# A nanobody against interferon alpha-10-like

The target was interferon alpha-10-like from Elasmobranchii, possibly a single domain of it.

Target sequence: MDLGSVCRAWIVWVLLSGTLSLGCERLQLLQDLNMDTLGKLNEMGGPFPWHCVREKVPLKTQPLKLVNLANGLSALKKIQIVLQTLRQTSEIYSEDTGSAPWPREEVESFRLLLHRQIRELEECAWKRAPESQQKRNIAVHKYFRKLRRFRKHQNFGDCAWEMIRAETRAHLQQILLITANMRS

Starting nanobody: EVQLQASGGGFVQPGGSLRLSCAASGSISSFYVIGWFRQAPGKEREFVSAIAVDNPDISYYADSVKGRFTISRDNSKNTVYLQMNSLRAEDTATYYCAPVWAFFKKDDYRYWGQGTQVTVSS

Predicted starting complex, target first:
């Protein structure tokens, strides 16, 4: 084994170790992105429309209790639940975008912020978890499957989208709490 | 951005109670998540409790205060309260309120005011 190969391996290891030591700064960035995403969601649709309060379409599920799902888990497993929730959220808002009641430009800005947040969480999670066991969370999966069915059965109406936006807000608020409480 | 001001601190004996208030200089945006934090001399600021302003069922407590402290907000959504019961000496600290995402911005004066002192001693 020549000296050049050993030096390259050591340099790669040092760079990886340096990225791991920046975890605190990444948590601040994740908080900023989550807050920006939550703010954009609120700006995109404004107050929940009054006519949708009176029409109240039947959504038979409630927002995920993400704080409860994450309780007692390691930081890595908390990040995995958050990431799965955000990925599924991104898919909801990328499907049938022409049917949403909000300006297309605003929806695209929201989706961009979601993608940035997902990317940063993925980089935070890649470290030593060669996740041979990244198990899909059943509660998250079932919730989003029901949410997609609800949207289709409501014929993509604007009040169904506003119900989904309210659920999304509750999830983003809980993600803010989960990441703030990680201490890492 | 809204300014938040903590008040209601004081001296109390162990086992006593205090109620802290976090008042906004204007309307708190309905999606905000407001937290209580505390810092004892020589220690780092730590999280105490938080509540989502428009969704008060979304609340959280640090393990050290769970069961003793209760966070709530008023109907106008511009004041958040921390009811502190069964106070202990280790609860002695300066208490602050801020949006929870400010926790990692500890030197940013836009979020961190004077706080309110809570002293628990006999």
């Amino acid at each position: 084994m020549d000296l050049g190969s050993v030096c390259r391996a050591w340099i790669v290891w040092v760079l990886l170790s340096g990225t791991l030591s920046l975890g605190c700064e990444r948590l601040q960035l994740l908080q900023d992105l989550n807050m920006d995403t939550l703010g954009k969601l609120n700006e995109m649709g404004g107050p929940f429309p009054w006519h949708c309060v009176r029409e109240k379409v039947p959504l038979k599920t409630q927002p995920l209790k993400l704080v409860n799902l994450a309780n007692g888990l390691s930081a890595l497993k908390k990040i995995q639940i958050v990431l799965q929730t955000l990925r599924q959220t991104s898919e909801i808002y990328s499907e049938d975008t022409g049917s949403a009641p909000w300006p297309r430009e605003e929806v695209e800005s929201f989706r961009l912020l979601l993608h940035r947040q997902i990317r940063e969480l993925e980089e935070c999670a890649w470290k030593r978890a060669p996740e041979s066991q990244q198990k899909r969370n059943i509660a998250v999966h079932k919730y989003f499957r029901k949410l997609r069915r609800f949207r289709k059965h409501q014929n993509f109406g604007d009040c169904a989208w506003e119900m989904i936006r309210a659920e999304t807000r509750a999830h983003l608020q809980q993600i803010l709490l989960i990441t703030a409480n990680m201490r890492s | 951005e809204v300014q938040l001001q903590a008040s209601g601190g004081g001296f109390v004996q162990p086992g006593g109670s205090l109620r802290l208030s976090c008042a906004a200089s204007g309307s708190i945006s309905s999606f905000y998540v407001i937290g209580w934090f505390r810092q004892a001399p020589g220690k780092e600021r730590e999280f105490v409790s938080a509540i989502a302003v428009d969704n008060p069922d979304i609340s959280y407590y640090a393990d050290s205060v769970k069961g003793r402290f209760t966070i709530s907000r008023d109907n106008s959504k511009n004041t958040v309260y921390l009811q502190m019961n069964s106070l202990r000496a280790e609860d002695t600290a300066t208490y602050y309120c801020a949006p929870v995402w400010a926790f990692f911005k500890k030197d940013d004066y836009r979020y961190w005011g004077q706080g309110t002192q809570v002293t628990v001693s006999s």

Nothing here was measured in a lab: both the structures and the effects on binding were computational predictions.

## The loops facing target Met35 and Gln173

The first mutant was p.Tyr32Ile/p.Asp54His (numbered sequentially along each chain). Binder Tyr32 lay against target Met35, while binder Asp54 formed a salt bridge with target Arg169 and a hydrogen bond with Gln173. Predicted affinity decreased sharply. No reliable binding pose emerged, but losing the charge pair may have contributed.

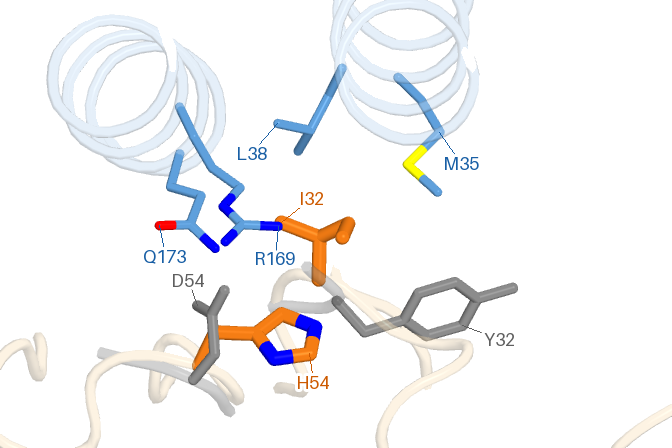
Here p.Tyr32Ile/p.Asp54His is overlaid on the parent pose, with old side chains in gray, new ones in orange, and target residues, including Met35 and Arg169, in blue. Here and below, any dashes link polar atoms that lie close in one sampled model; a bond that most other predictions lack is treated as absent in the text.

Next, p.Tyr32Arg/p.Asp54Tyr/p.Phe104Glu changed the same positions plus Phe104 in CDR3, which contacted target Leu27, Gln28, Gln31 and Ala180. This was predicted to weaken binding greatly. The complex was uncertain, though putting charges where aromatic rings had packed was plausibly costly.

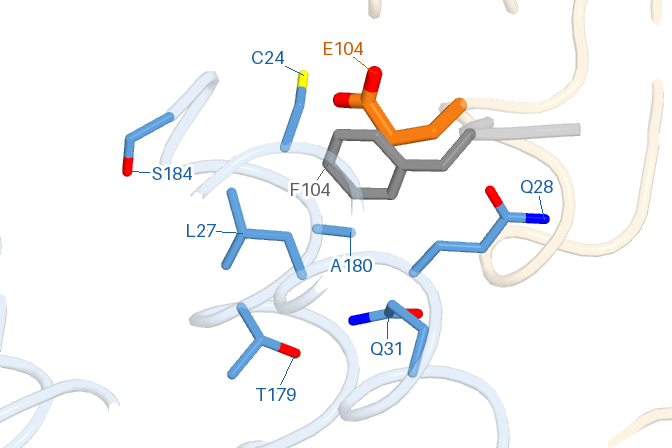
The p.Phe104Glu mutation is overlaid on the parent pose near target Leu27, Gln28, Gln31 and Ala180.

In p.Ala52Leu/p.Lys105Arg/p.Lys106Arg, the original Ala52 touched target Gln173, Lys105 met target Gln28 and paired with Asp32, and Lys106 had no lasting partner. Predicted affinity increased, and this became the parent sequence. In a shifted pose, Leu52 reached target Ala170, Gln173 and Gln174, while Arg105 kept the salt bridge. Binder Tyr32 gained target Leu38, Gln173 and Leu176, as binder Phe31 left target Met35, Leu38 and Gly39. Leucine may have filled spare room against the helix, but its effect was not isolated.

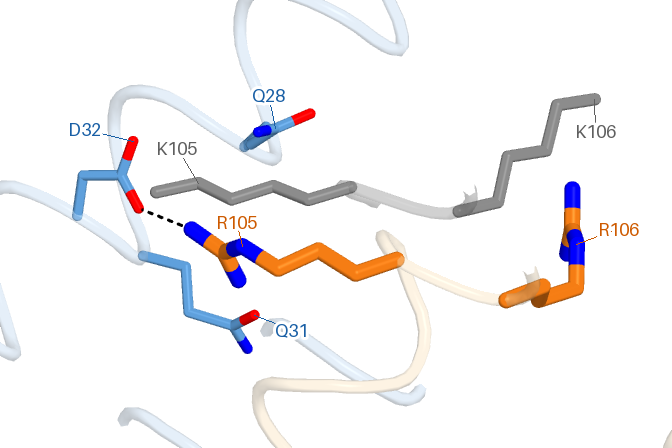
The p.Lys105Arg/p.Lys106Arg mutations appear with target Gln28, Gln31 and Asp32.

The mutant p.Tyr32Ala/p.Asp54Phe/p.Arg105Gln replaced that tyrosine and the binder's partners for target Arg169 and Asp32. It was predicted to be very harmful. No dependable pose was found; removing a ring and two salt bridges together was a likely cause.

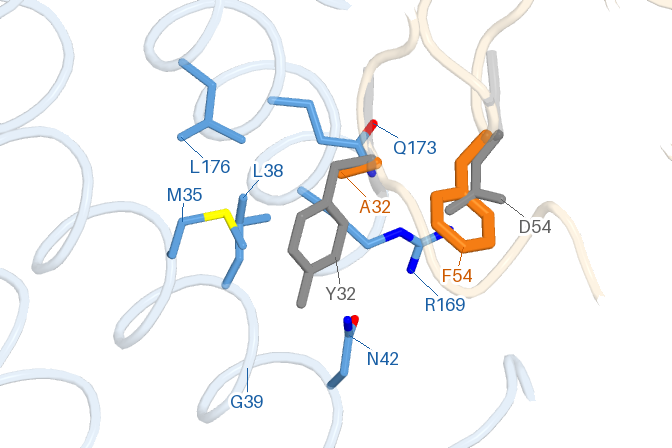
An overlay on the parent pose shows p.Tyr32Ala/p.Asp54Phe near target Met35, Arg169 and Gln173.

With p.Tyr32Pro/p.Leu52Ala/p.Trp101Tyr, changes at binder Tyr32 and Leu52, both touching target Gln173, joined one at Trp101, which rested on target Gln31, Met35 and Leu176. Predicted affinity fell steeply. The binder's placement was unresolved, but all three side chains shrank, and proline may have distorted CDR1.

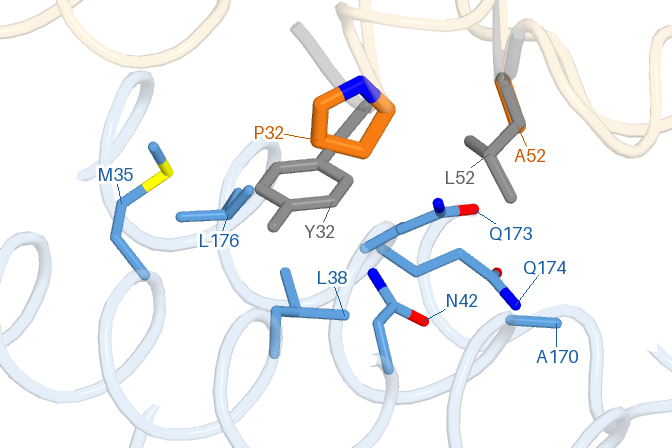
The p.Tyr32Pro/p.Leu52Ala mutations are laid onto the parent pose beside target Met35, Ala170 and Gln173.

## Along target Gln174, Leu176 and Leu177

In CDR2, p.Ala50Ile/p.Ile58His altered residues touching target Leu177 and Gln174, respectively. The pair was predicted to diminish binding greatly. Without a trustworthy pose, crowding at the small Ala50 site was only one possible explanation.

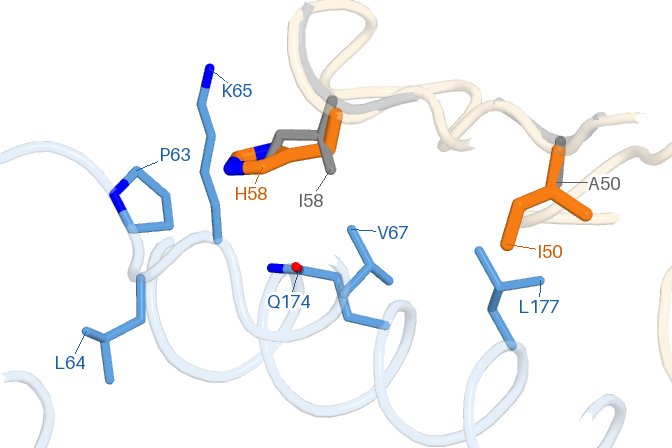
The p.Ala50Ile/p.Ile58His pair is overlaid on the parent pose near target Gln174 and Leu177.

The mutant p.Tyr32Glu/p.Trp101Gly exchanged two binder rings that both contacted target Met35 and Leu176. A large decrease in predicted affinity followed. The pose moved: Glu32 formed hydrogen bonds with target Asn42 and Gln173 and a salt bridge with Arg169, but Gly101 made no stable contact, and binder Phe47 lost target Leu177. The new polar bonds apparently did not repay the lost packing.

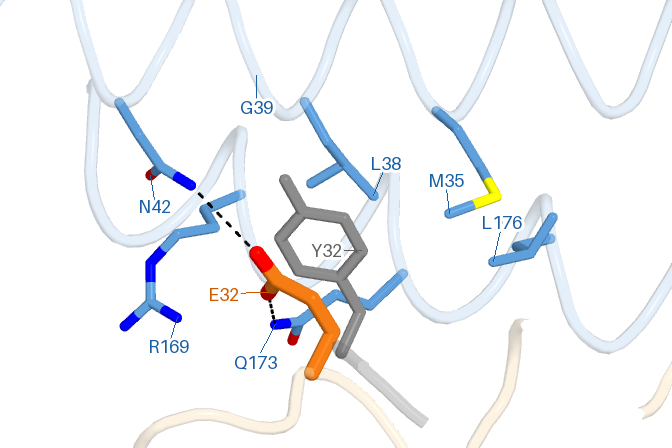
The p.Tyr32Glu mutation is shown with target Asn42, Arg169 and Gln173.

Then p.Ala50Val/p.Trp101Leu revisited the alanine beside target Leu177 and the tryptophan over target Met35. It was predicted to weaken binding substantially, and gave no convincing complex. Both branched replacements for Ala50 had now fared poorly, hinting at limited space, though neither was tested alone.

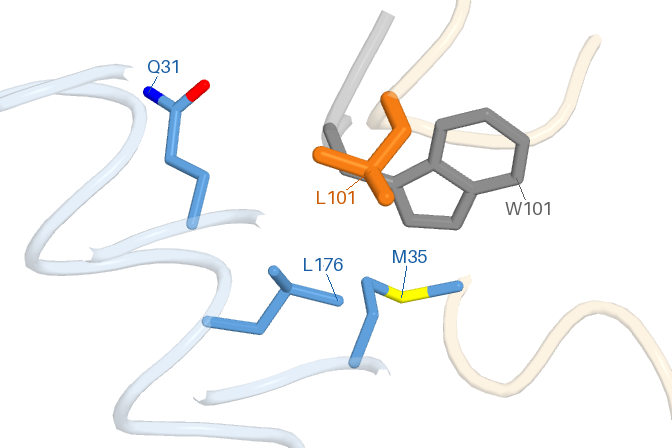
The p.Trp101Leu mutation appears beside target Gln31, Met35 and Leu176.

Before p.Ile58Val/p.Val100Pro/p.Phe103Tyr, Ile58 touched target Gln174, Val100 sat on target Leu176 and Leu177, and Phe103 grazed target Ala180 and Arg183. The combination was predicted to be strongly harmful. Its geometry was uncertain; proline might have bent CDR3 away from the leucines.

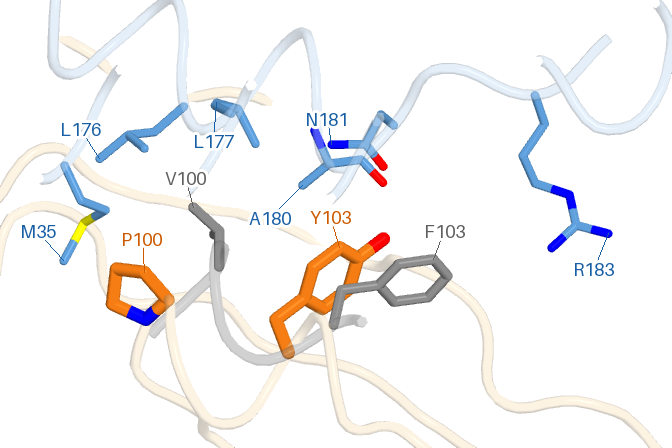
An overlay on the parent pose shows p.Val100Pro/p.Phe103Tyr near target Leu176, Leu177, Ala180 and Arg183.

The mutant p.Tyr32Asn/p.Ile58Thr put smaller polar groups at binder sites facing target Met35 and Gln174, respectively. Predicted affinity dropped markedly. No clear pose resulted, though reduced nonpolar surface could explain the loss.

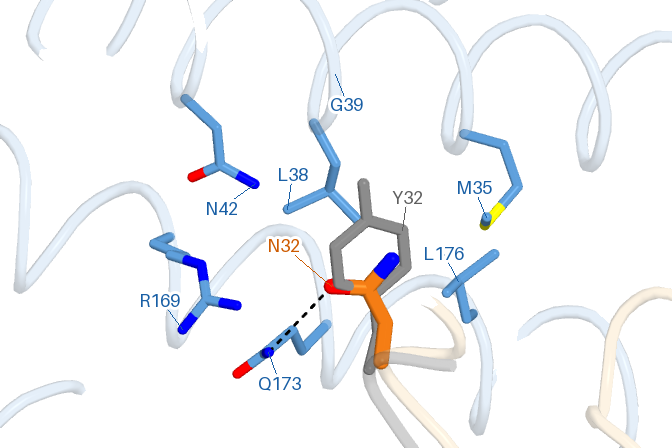
The p.Tyr32Asn mutation is shown among target Met35, Leu38, Gln173 and Leu176.

## The target's Pro63 loop and Asp32 helix

In p.Asn55Tyr/p.Arg106Lys, the outgoing Asn55 only brushed target Pro63 and Ala170, and Arg106 had no regular partner. This mutant was predicted to boost binding greatly and became the parent sequence. Tyr55 packed against both target residues, while Lys106 stayed free. Binder Ile58 gained target Lys65, and binder Asp54 lost its hydrogen bond to target Gln173. A ring plausibly suited the nonpolar proline and alanine surfaces, although the two mutations were not separated.

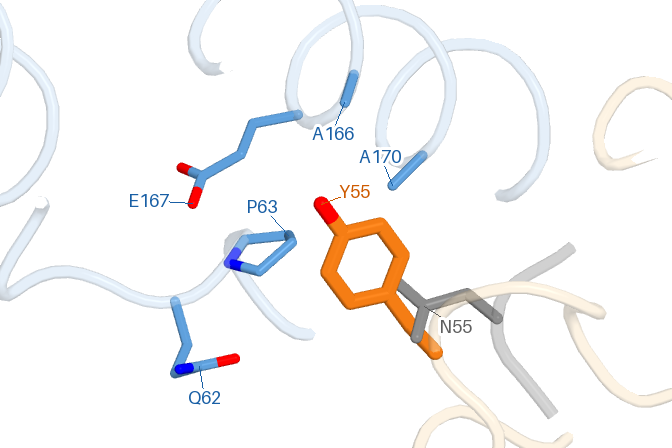
The p.Asn55Tyr mutation appears with target Pro63, Ala166 and Ala170.

Next came p.Tyr32Pro/p.Trp101Asn. In the new parent, Tyr32 just skimmed target Gln173 and Trp101 lay on target Met35. Predicted affinity decreased sharply. Pro32 grazed target Arg169 and Gln173, and Asn101 still met target Met35, so the contacts did not readily explain the decline.

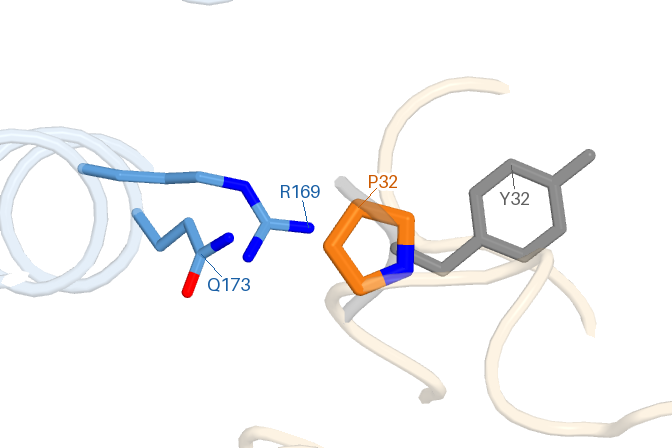
The p.Tyr32Pro mutation is shown near target Arg169 and Gln173.

The mutant p.Phe31Val/p.Asp57Glu/p.Arg105His spanned all three CDRs. Phe31 touched target Asn42 and made a backbone hydrogen bond with Gln173; Asp57 paired with target Lys65; Arg105 bridged to target Asp32 and Asp36 while leaning on Met35. These changes were predicted to diminish binding severely. Val31 and His105 held no persistent contacts, and Glu57 scarcely reached target Gln62 and Lys65, suggesting losses at all three sites.

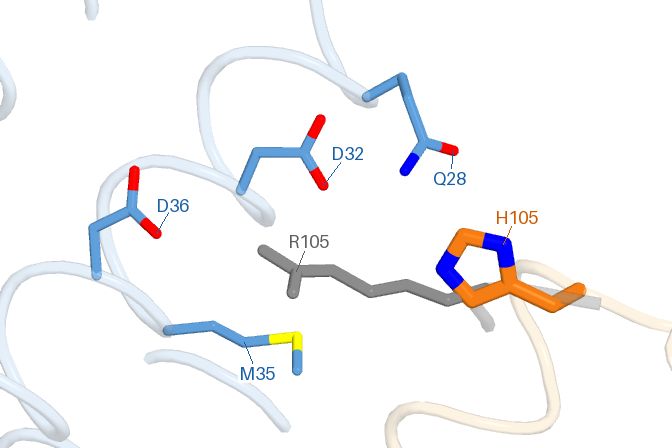
The p.Arg105His mutation appears with target Asp32, Met35 and Asp36.

Within CDR3, p.Trp101Val/p.Phe104Thr/p.Arg105His replaced the same arginine, plus the rings touching target Met35 and Ala180. It was predicted to be essentially harmless, and the parent sequence was kept. Val101 contacted target Gln31, Met35 and Leu176, Thr104 met target Gln31 and Ala180, and His105 hydrogen-bonded to target Gln28 and Asp32. These contacts may have compensated, suggesting that neither ring nor the arginine was indispensable.

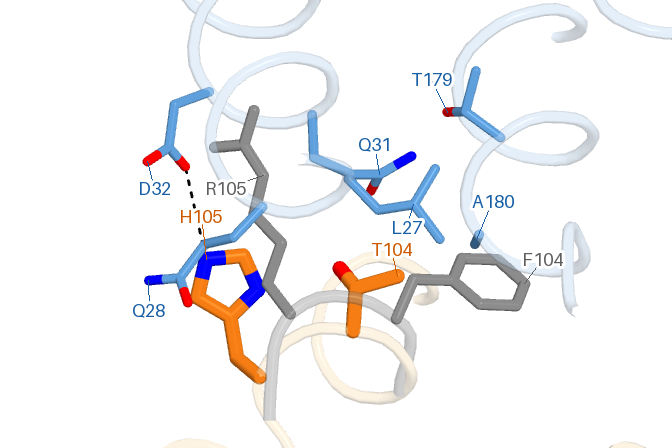
With the parent laid onto the new pose, p.Phe104Thr/p.Arg105His is shown near target Gln28, Gln31, Asp32 and Ala180.

## Around target Arg169 and Ala170

Of the residues changed by p.Asp54Glu/p.Pro56Ala/p.Lys106Arg, only Asp54 had a consistent partner, target Arg169. The mutant was predicted to strengthen binding and became the parent sequence. Glu54 retained the salt bridge, Ala56 made no lasting contact, and Arg106 lightly touched target Gln28. A longer acid or a more flexible CDR2 might have helped, but the contacts left the cause open.

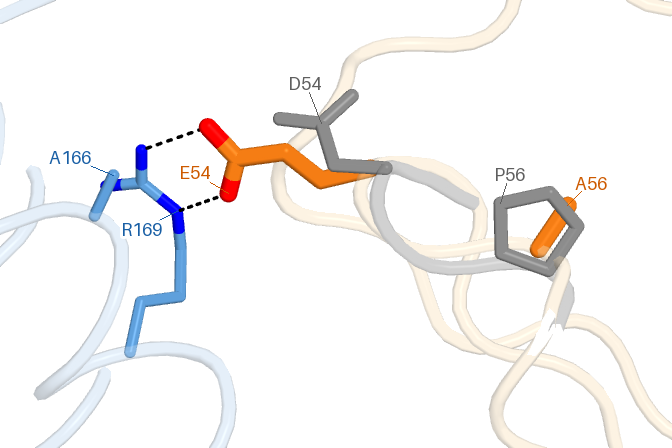
The p.Asp54Glu/p.Pro56Ala mutations appear beside target Ala166 and Arg169.

For p.Ser30Gln/p.Phe31Tyr/p.Tyr55Trp, the parent's Ser30 skimmed target Arg169 and Gln173, Phe31 engaged those two and target Asn42, and Tyr55 covered target Pro63, Ala166 and Ala170. Predicted affinity fell a long way. Trp55 kept the same partners, but Gln30 and Tyr31 disengaged. The pose shifted, bringing binder Tyr32 onto target Met35, Leu38 and Asn42 and taking binder Leu52 off target Ala170. Disturbed CDR1 seating was a possible cause.

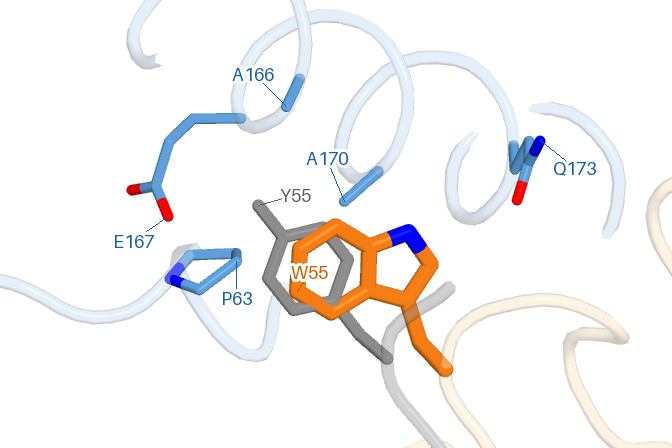
The p.Tyr55Trp mutation is shown with target Pro63, Ala166 and Ala170.

In p.Leu52Tyr/p.Ile58Val, the original leucine lay against target Ala170, Gln173 and Gln174, and the isoleucine against target Lys65 and Gln174. The pair was predicted to be highly harmful. The binder could not be placed reliably; tyrosine may have been too bulky, or valine too short.

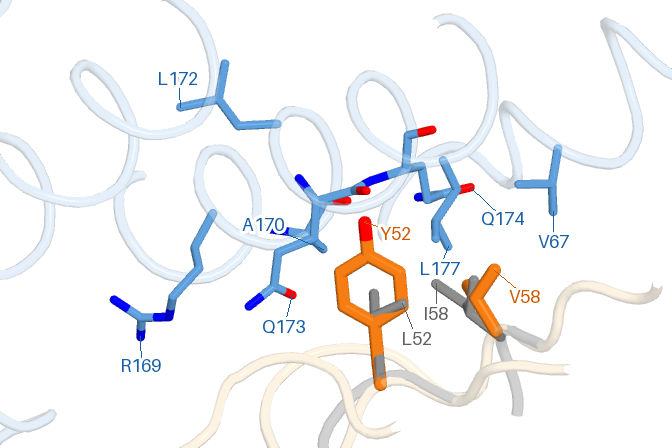
The p.Leu52Tyr/p.Ile58Val pair is overlaid on the parent pose near target Ala170, Gln173 and Gln174.

The mutant p.Phe31Lys/p.Arg105Ile/p.Tyr109Phe replaced the ring against target Asn42 and Arg169, the arginine paired with target Asp36, and a tyrosine without a stable partner. It was predicted to weaken binding greatly. No credible pose emerged, but lysine could have repelled target Arg169, and isoleucine could not keep the salt bridge.

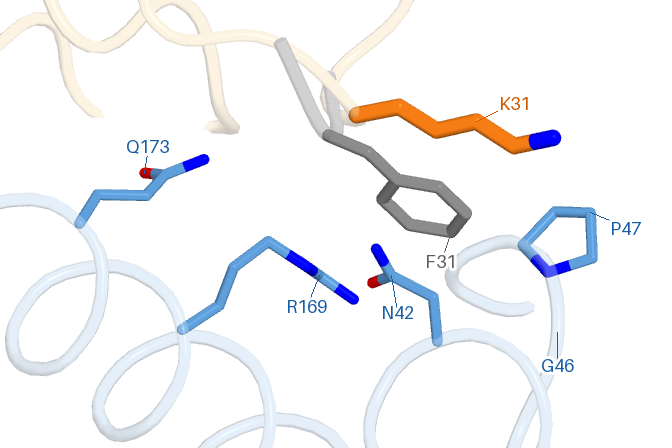
The p.Phe31Lys mutation appears near target Asn42, Arg169 and Gln173.

## The whole interface

The best design carried p.Ala52Leu/p.Asp54Glu/p.Asn55Tyr/p.Pro56Ala/p.Lys105Arg/p.Lys106Arg. Its interface was modelled with confidence, and its predicted affinity was far above that of the starting nanobody.

Final sequence: EVQLQASGGGFVQPGGSLRLSCAASGSISSFYVIGWFRQAPGKEREFVSAILVEYADISYYADSVKGRFTISRDNSKNTVYLQMNSLRAEDTATYYCAPVWAFFRRDDYRYWGQGTQVTVSS

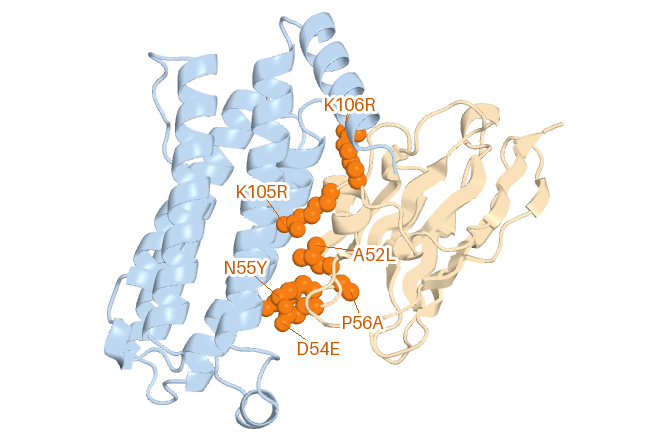
The final complex shows the target in pale blue and the binder in pale orange, with side chains that differ from the start as orange spheres.

The predictions favored close packing along the target helix from Ala166 to Asn181. On the binder, that meant phenylalanine at 31, a medium-sized nonpolar residue at 52, isoleucine at 58, and tyrosine at 55 reaching across to target Pro63. Binder Val33, Phe47, Ala50, Tyr60 and Val100 surrounded target Leu177. Complementary charges flanked this surface: acids at binder 54 and 57 for target Arg169 and Lys65, and binder Arg105 for target Asp32 or Asp36. Binder Phe104 covered target Met35, Leu176 and Ala180, although CDR3 accepted one set of smaller residues at 101, 104 and 105.

The predictions disfavored mutants that removed the acid at binder 54, enlarged Ala50, put proline at 100, or replaced Phe31, Tyr32 or Ile58. Each of those mutations came with others, so these cautions apply most firmly to the combinations tried.